The target is a SnoaL-like domain-containing protein from the fungus Cutaneotrichosporon, and the sequence we have may be just one domain of it: MSVPAHIQSFVDDFYAKSDARDKAAWVDCFTPDANLDLAGKVGKGSEGIGKVCDGVWEGLARRQHHVHGIYINPAVENDVVVLGSIDMDRKDGIEIRGVEWGGRMQLKDGKLADYKVWVLPPPAKSG

Our binder is a nanobody of 113 residues, numbered sequentially rather than by an antibody scheme. It starts as: QVQLVESGGGLVQPGRSLRLSCAASGYDDYIDLYAWYRQAPGKQRELVASILLRVIPYYADSVKGRFTISRDNGKNTVYLQMNSLKPEDTAVYYCNVGYNKYWGQGTQVTVSS

Structure prediction before any mutation:
């Protein structure tokens, strides 16, 4: 019923490294040949994933993920969906709050073999 | 070599619309922050709108509800739809990619009766 401890620990650690903007540690969470798709930005392997990270983290002073739920597929071991939001402070002073995201993780030997993230647009303002 | 080409500026009457385009070429497509800045005579260049990860917009308070930033799927083109234009929107508008990394040459927008 509860999320397995190793999944919970991995998810906590993964987003902590992202929030710390520790590129080397965050990239090390992936297998050497992993695939990343971050809202349409695709990277493969440590080098490709690092380039995506550079592009997305450019100009950010702070980021904070908030995990709202972790969901496992009981039929497929290590197939995980994470739902959450993110706050970001840009270096130019712009503050972004409550951006919703969803991520699908495929874990292999305690690392991410595949990670795909959807980032939802903010709700459109009424007319 | 990185090139940014703005288009769509012009002279319009208050209350009308313009659509600016910025076509980007020759840059690393992993960078995903596009912005429009403007500079009126005698003023500092100011951020008007930006879009991060194709979906996260920002708008300066002076343009919220009137301007819309968007990105073309599959092209390195960003747009600024400017509705309900006011004389105070008169400025040179600049396309920017990568948090002030690459700049276009600017396109003049003049709102005058």
């Amino acid at each position: 019923m509860s999320v397995p401890a190793h999944i919970q620990s991995f998810v906590d650690d993964f987003y902590a490294k992202s929030d710390a903007r520790d590129k080397a540690a965050w990239v090390d969470c992936f297998t050497p040949d992993a695939n990343l798709d971050l809202a349409g930005k695709v990277g493969k392997g440590s080098e490709g994933i690092g380039k995506v990270c550079d592009g997305v983290w450019e100009g950010l002073a702070r980021r904070q993920h908030h995990v709202h739920g972790i969901y496992i597929n009981p039929a497929v071991e290590n197939d995980v969906v994470v739902l959450g939001s993110i706050d970001m402070d840009r270096k130019d002073g712009i503050e972004i709050r409550g951006v919703e995201w969803g991520g699908r993780m495929q874990l292999k030997d305690g690392k991410l073999a595949d990670y795909k993230v959807w980032v939802l647009p903010p709700p459109a303002k009424s007319g | 070599q990185v090139q940014l080409v703005e288009s769509g500026g012009g002279l319009v009457q208050p209350g009308r619309s313009l659509r600016l385009s910025c076509a980007a070429s020759g840059y690393d497509d992993y960078i995903d922050l596009y912005a429009w800045y403007r500079q009126a005579p005698g003023k500092q260049r100011e951020l008007v709108a930006s879009i991060l990860l194709r979906v996260i917009p920002y708008y300066a308070d002076s343009v919220k509800g009137r301007f819309t930033i968007s990105r073309d799927n599959g092209k390195n083109t960003v747009y600024l739809q400017m509705n309900s234009l006011k004389p105070e929107d008169t400025a040179v508008y600049y396309c920017n990619v990568g948090y002030n990394k690459y700049w276009g040459q600017g396109t003049q927008v003049t709102v005058s009766s």

Every structure and binding effect described here is a computed prediction, and none has been measured.

The site combines a helix running through target Lys51, Val52, Gly55 and Val56, an adjoining loop with Glu58 and Gly59, and strands carrying Lys41, Met88, Arg90 and several greasy side chains. From the binder's CDR1, Tyr30 lies against the helix, while Asp32 forms a salt bridge with target Lys41. In CDR2, Ser50 hydrogen-bonds to target Arg90, and a largely hydrophobic stretch from Leu52 to Tyr58 covers target Val56, Met88, Ile94, Ile96, Val99, Val119, Pro121 and Pro122. CDR3 rests Tyr99 on target Gly59.

All mutations are in the binder. Each mutant is built from, and compared with, the best design so far, which I call the incumbent.

We begin with Tyr30Ile + Tyr58Trp, which is expected to hurt. Tyr30 in CDR1 lies on target Lys51 and Val52, and Tyr58 in CDR2 on target Ile94. The mutant has no reliable placement, so we cannot read its contacts. Losing one ring or enlarging the other could be responsible.

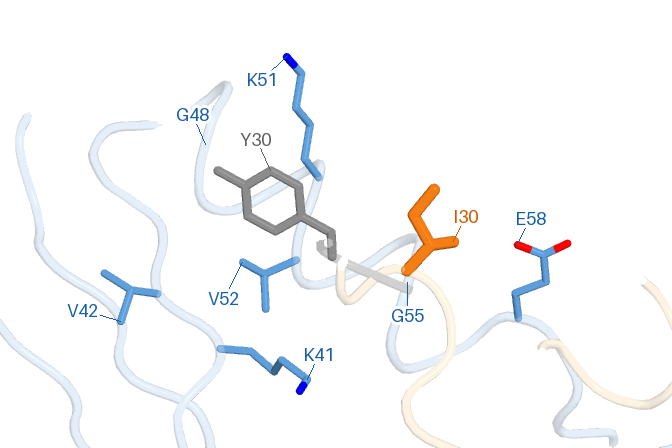
Tyr30Ile near target Lys51 and Val52, with the old side chain gray, the new one orange and target residues blue, as in all close-ups. Only one of the repeated predictions is pictured each time, with dashes for its possible hydrogen bonds; the text counts only contacts that most of the models share.

Leu52Met is predicted to bind better. This CDR2 position touches target Met88 before and after. Elsewhere, the backbone of binder Ile31 gains a hydrogen bond to target Lys41, and binder Leu33 settles against target Arg90. Perhaps the flexible, unbranched methionine lets the neighbouring loop seat more comfortably. This mutant becomes the incumbent.

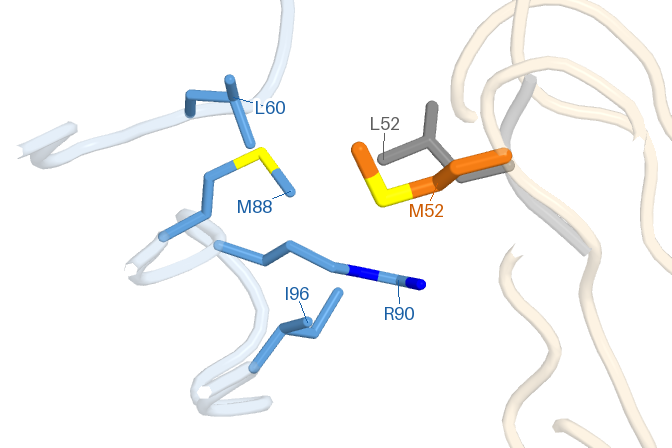
Leu52Met among target Leu60, Met88, Arg90 and Ile96.

At the same position, Met52Trp gives a large predicted loss. Where methionine meets target Met88, tryptophan leaves the complex without a dependable model. Since leucine and methionine both fit, the likely problem is the bulk of a rigid double ring.

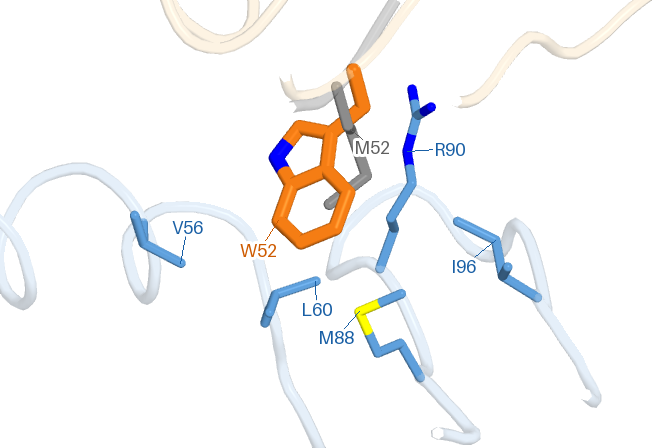
Met52Trp with target Val56, Leu60, Met88 and Arg90.

Tyr34Met + Tyr99Ile is expected to be a stronger binder. Position 34 in CDR1 makes no lasting target contact either way. In CDR3, Tyr99 lies against target Glu58 and Gly59, whereas isoleucine touches Gly59, Lys91 and Asp92 and hydrogen-bonds to Glu58 through its backbone. Binder Asp32 gains a backbone-to-backbone hydrogen bond with target Gly55, and binder Lys101 reaches target Glu58, although Ile31 loses its bond. The smaller side chain may nestle better between the target's loops, but we cannot separate the two mutations. Both go into the new incumbent.

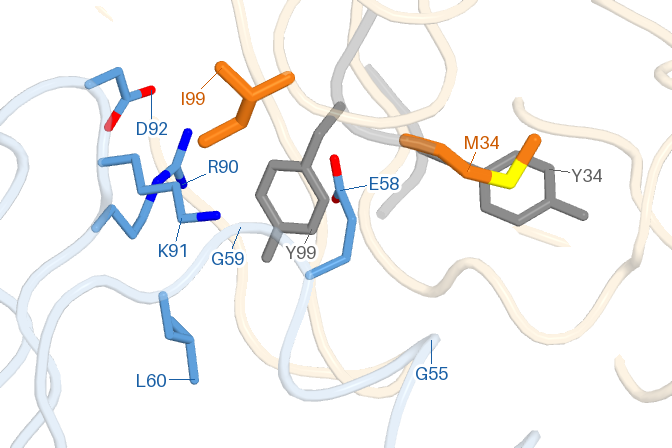
Tyr34Met + Tyr99Ile with target Glu58, Gly59, Lys91 and Asp92.

Asp29Leu is predicted to bind much worse. In the incumbent, this CDR1 residue hydrogen-bonds to target Lys41 through its backbone, and with leucine no trustworthy pose emerges. Leucine has the same backbone atoms, so aspartate may matter for the loop's shape, or for its negative charge near the lysine.

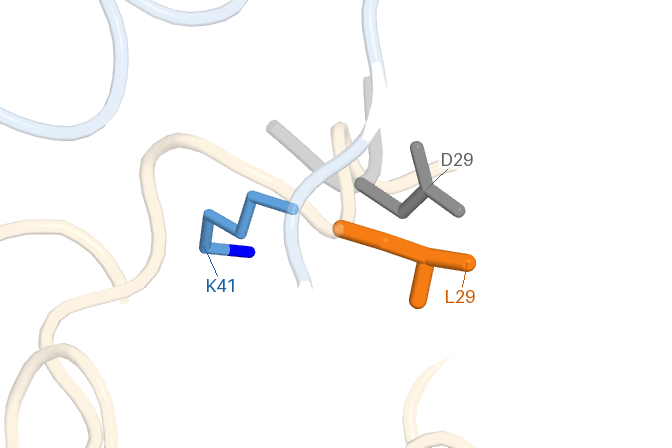
Asp29Leu beside target Lys41, with the mutant laid onto the earlier design's pose.

With Pro57Ala + Ile99His we get a predicted loss. Alanine gives up the contact that CDR2's proline makes with target Pro122. Histidine keeps only target Gly59, losing Lys91, Asp92 and the backbone bond to Glu58. Binder Ile31 regains its bond to target Lys41, but both mutated positions now hold less of the target, and either could account for the result.

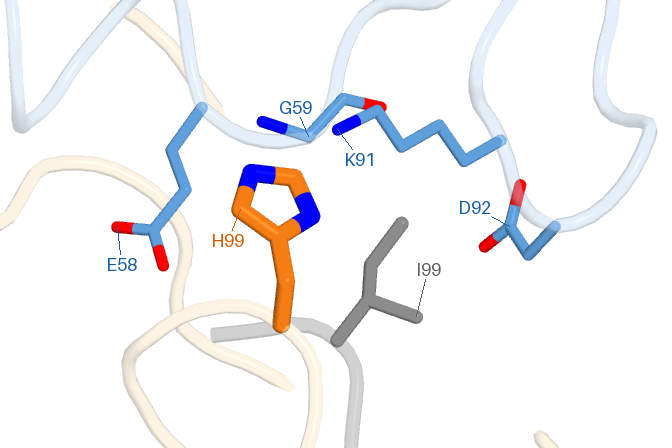
Ile99His with target Glu58, Gly59, Lys91 and Asp92.

Leu33Val is expected to hurt. Leucine in CDR1 leans on target Arg90, which the shorter valine only grazes. Next door, binder Asp32 gains a salt bridge to target Lys41 but loses its backbone bond to Gly55 and its contact with Val56. The cost may lie in that shift of the loop as much as in the missing carbon.

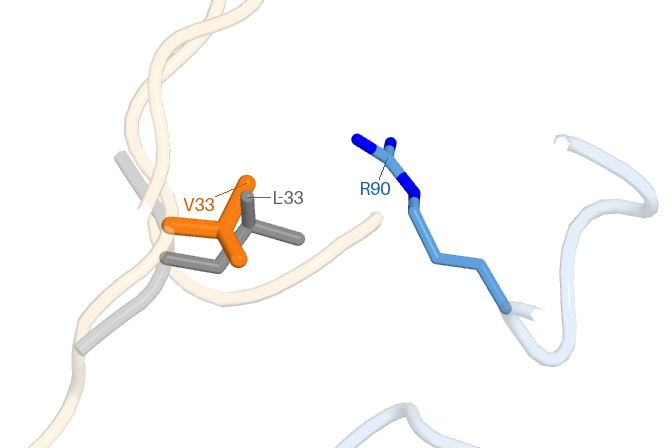
Leu33Val beside target Arg90.

Leu33Ile + Arg54Gly brings a predicted gain. Isoleucine only brushes target Glu58 and Arg90, so its own contacts hardly explain this. In CDR2, Arg54 lies on target Gly40, while glycine makes no steady contact. Binder Asp32 gains the salt bridge to target Lys41 and, unlike in the valine mutant, keeps its bond to Gly55, though it again leaves Val56. Binder Ile99 picks up target Arg90, and Asp29 loses its backbone bond. Removing a positive charge near target Lys41 plausibly helps, but neither mutation is tested alone. The pair is carried forward as the incumbent.

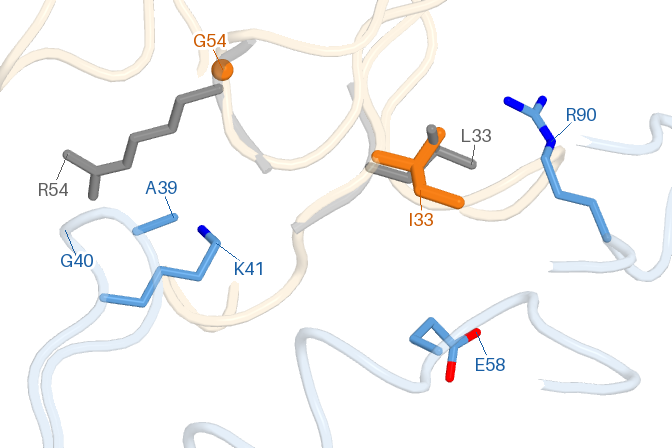
Leu33Ile + Arg54Gly with target Gly40, Lys41, Glu58 and Arg90.

Leu53Asp + Tyr59Phe is expected to be a far weaker binder. Both sit in CDR2, where Leu53 nestles among target Ala39, Val56 and Val119, and Tyr59 has no steady partner. The mutant cannot be placed with confidence. Burying a charge in that greasy patch is the likelier culprit, though the paired change leaves some doubt.

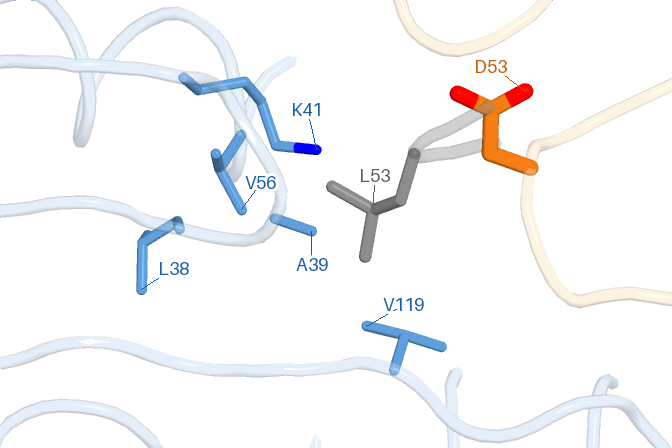
Leu53Asp among target Ala39, Val56 and Val119.

Tyr58Arg + Gly98Asn is also predicted to bind much worse. Tyr58 covers target Ile94, Gly98 in CDR3 just skims target Glu58, and the mutant's pose is too uncertain to interpret. Arginine may be a poor partner for isoleucine, or the loop may need glycine's flexibility.

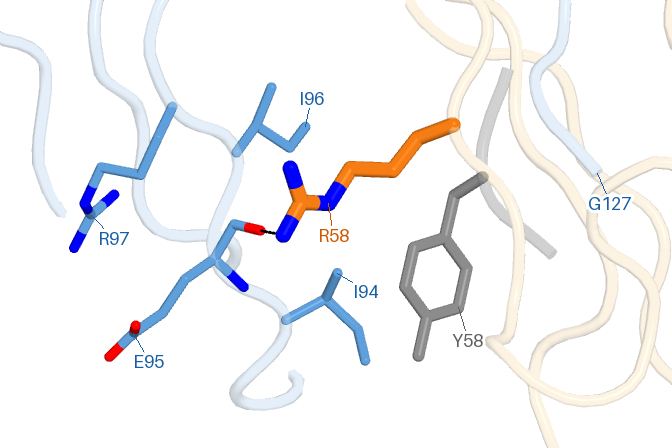
Tyr58Arg near target Ile94, Glu95, Ile96 and Arg97.

Ile33Leu + Ile99Asp is expected to hurt. Restoring leucine brings back a fuller contact with target Arg90, and binder Asp29 recovers its backbone bond. But aspartate trades Ile99's contacts with target Gly59, Arg90 and Asp92 for a negative charge close to Asp92, and binder Asp32 loses its bond to target Gly55. Repulsion between the two aspartates probably contributes.

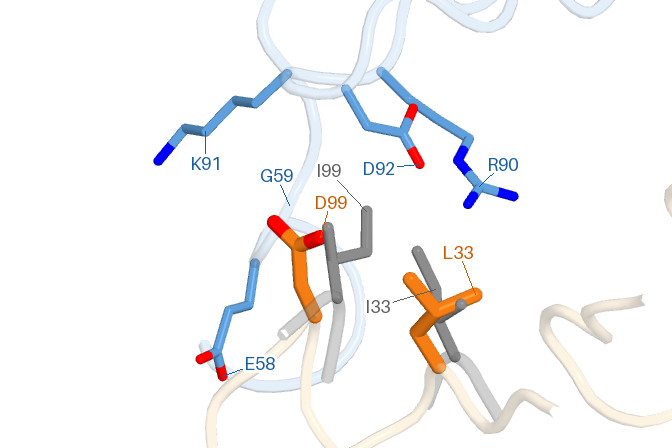
Ile33Leu + Ile99Asp with target Gly59, Arg90 and Asp92.

Leu53Gly produces a large predicted loss. Of leucine's three target partners, Ala39, Val56 and Val119, glycine retains only a faint touch on Ala39. Binder Asp32 also lets go of target Lys41, salt bridge included. Because this mutation stands alone, it is good evidence that the leucine anchors the interface, probably by filling a hydrophobic hollow.

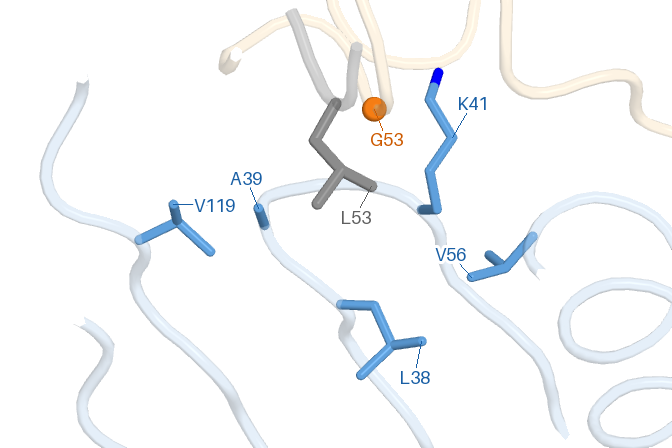
Leu53Gly among target Ala39, Lys41, Val56 and Val119.

Tyr59Thr + Ile99Gln is expected to be a much weaker binder. Position 59 stays without a steady contact. Glutamine only skims target Gly59, Arg90 and Asp92, where isoleucine sits snugly. Binder Ile56 gains target Ile96, but the bond from binder Asp32 to target Gly55 goes. A long polar side chain may suit position 99 poorly, and Tyr59 could matter to the nanobody's own structure.

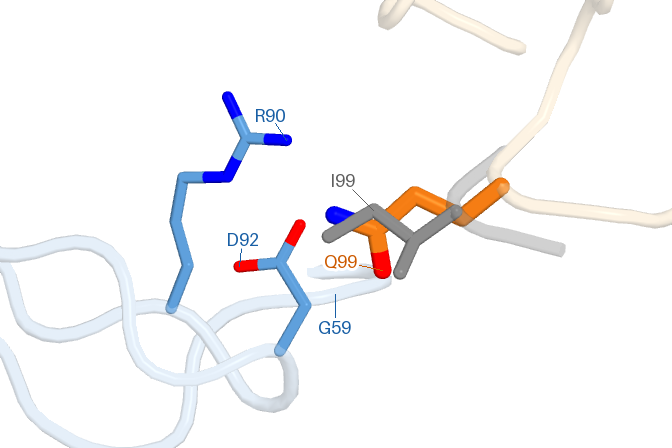
Ile99Gln with target Gly59, Arg90 and Asp92.

For Asp29Gly + Ser50Val, the predicted loss is large. Asp29 by now only brushes target Lys41, while Ser50 in CDR2 hydrogen-bonds to target Arg90. No convincing pose is found for the mutant. Valine has no hydroxyl to make that bond, and glycine may loosen CDR1, so either could be at fault.

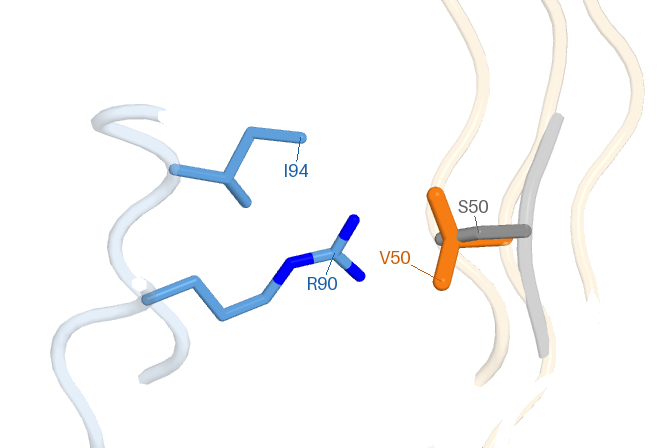
Ser50Val near target Arg90 and Ile94, with the mutant laid onto the earlier design's pose.

Leu53Thr + Tyr59Gly is predicted to bind worse. Threonine loses target Val56 and keeps only light contact with Ala39 and Val119, and binder Ile99 slips off target Arg90. Position 59 again has no lasting partner. The result fits a need for hydrophobic bulk at 53, which threonine supplies only in part, though Tyr59Gly may share the cost.

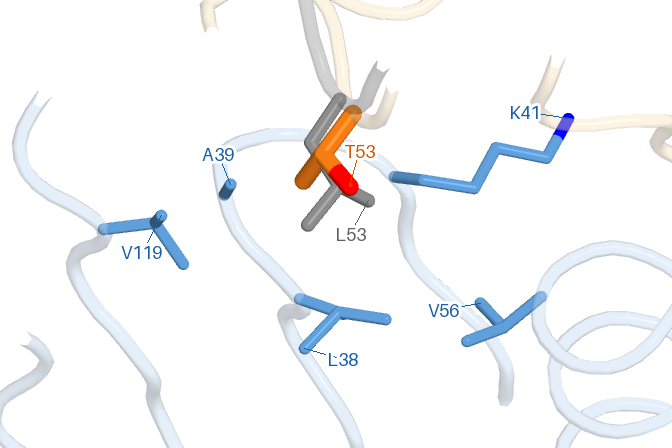
Leu53Thr among target Ala39, Val56 and Val119.

Val55Ser + Tyr59Lys is expected to hurt badly. Valine in CDR2 spans target Val119 and Pro121, whereas serine keeps only Pro121, and binder Leu53 loses target Ala39. Lysine, like the tyrosine, makes no steady contact. A small polar residue probably covers this nonpolar surface poorly, but every change at 59 comes paired with another, so its share is unknown.

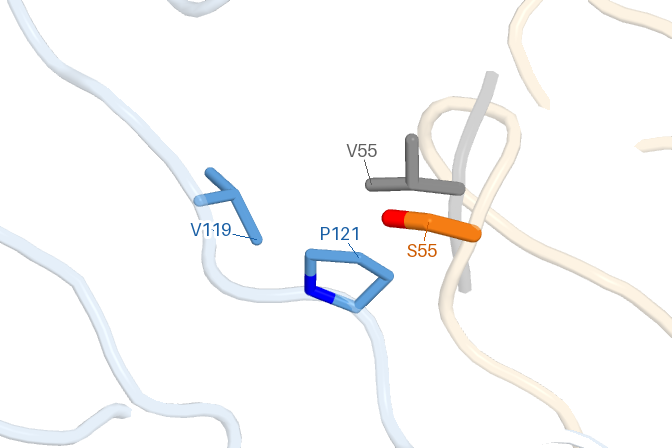
Val55Ser beside target Val119 and Pro121.

Ile99Val is predicted to bind about as well as the incumbent. Valine keeps target Gly59 and Asp92 and gives up Arg90, while binder Ile31 gains a contact with target Glu58. A compact, branched, nonpolar side chain seems to be enough here. With no advantage to valine, the incumbent keeps its isoleucine.

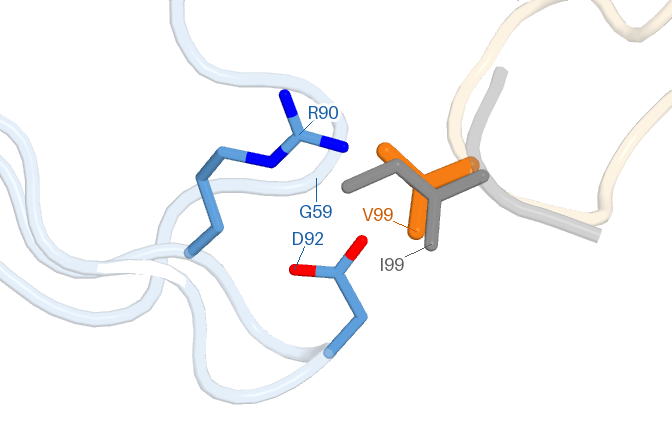
Ile99Val with target Gly59, Arg90 and Asp92.

Asp32Met + Pro57Ser gives a large predicted loss. Methionine touches target Leu38, Lys41, Gly55 and Val56, but both the salt bridge to Lys41 and the backbone bond to Gly55 disappear. Serine hardly reaches target Pro122. Binder Asp29 regains its backbone bond, while binder Leu53 loses target Val56 and binder Ile99 loses target Asp92. Touching more residues from position 32 apparently does not make up for what the pair gives away.

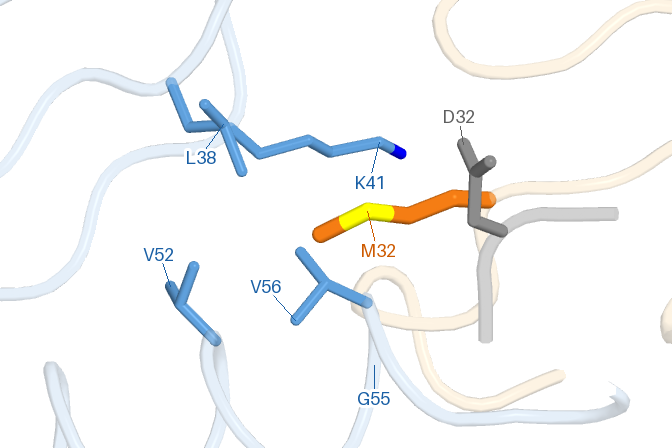
Asp32Met with target Leu38, Lys41, Gly55 and Val56.

Ser50Glu is expected to be a much weaker binder. Serine's hydrogen bond to target Arg90 becomes a salt bridge, and binder Asp29 and Ile31 gain backbone bonds to target Lys41. Yet binder Asp32 loses target Gly55, and binder Ile99 leaves target Gly59 and Asp92 for Glu58. The longer side chain probably pushes the interface out of register, outweighing the attractive charge pair.

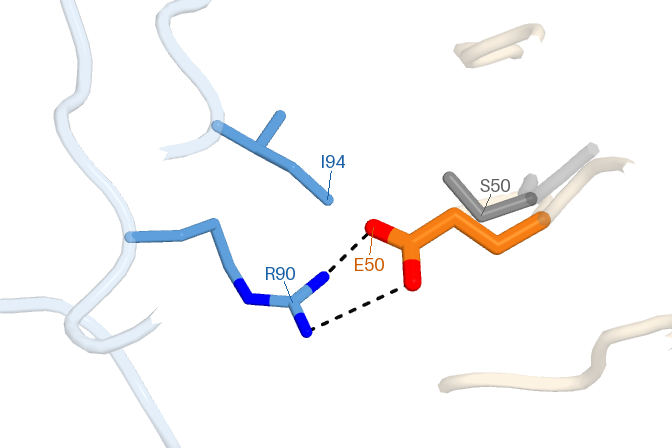
Ser50Glu near target Arg90 and Ile94.

The best design overall therefore carries Leu33Ile + Tyr34Met + Leu52Met + Arg54Gly + Tyr99Ile. It is predicted to bind far better than the starting nanobody, with a confidently modelled interface, and its sequence is: QVQLVESGGGLVQPGRSLRLSCAASGYDDYIDIMAWYRQAPGKQRELVASIMLGVIPYYADSVKGRFTISRDNGKNTVYLQMNSLKPEDTAVYYCNVGINKYWGQGTQVTVSS

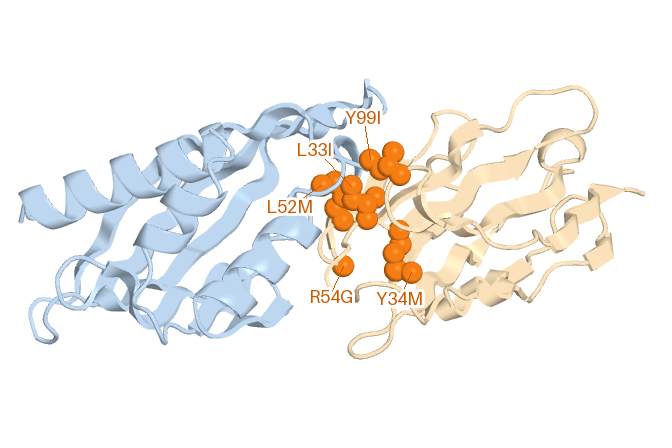
The whole final complex, with the target pale blue, the binder pale orange and side chains that differ from the start as orange spheres.

So what does this target want? The predictions favor a well-fitted hydrophobic CDR2. Leucine at 53 fills the patch formed by target Ala39, Val56 and Val119, and methionine at 52 suits target Met88. Binder Val55, Ile56, Pro57 and Tyr58 extend the nonpolar contact, and Tyr30 covers the target's helix, although none of these is tested alone. At binder position 99, the preference appears to be isoleucine or valine against target Gly59 and Asp92.

Around that core, the predictions favor a few well-placed polar groups: a small hydrogen-bonding Ser50 for target Arg90, Asp32 for target Lys41 and the backbone of Gly55, and Lys101 in a salt bridge with target Glu58. They also favor keeping binder Asp29, despite its light contact, and pairing Ile33 with Gly54.

They argue against a bulky ring at 52, a small or polar residue at 53, valine at 33, leucine at 29 and a long acid at 50, and more tentatively against a polar or acidic side chain at 99. On this surface, a new salt bridge is expected to help only if the neighbouring contacts stay in place.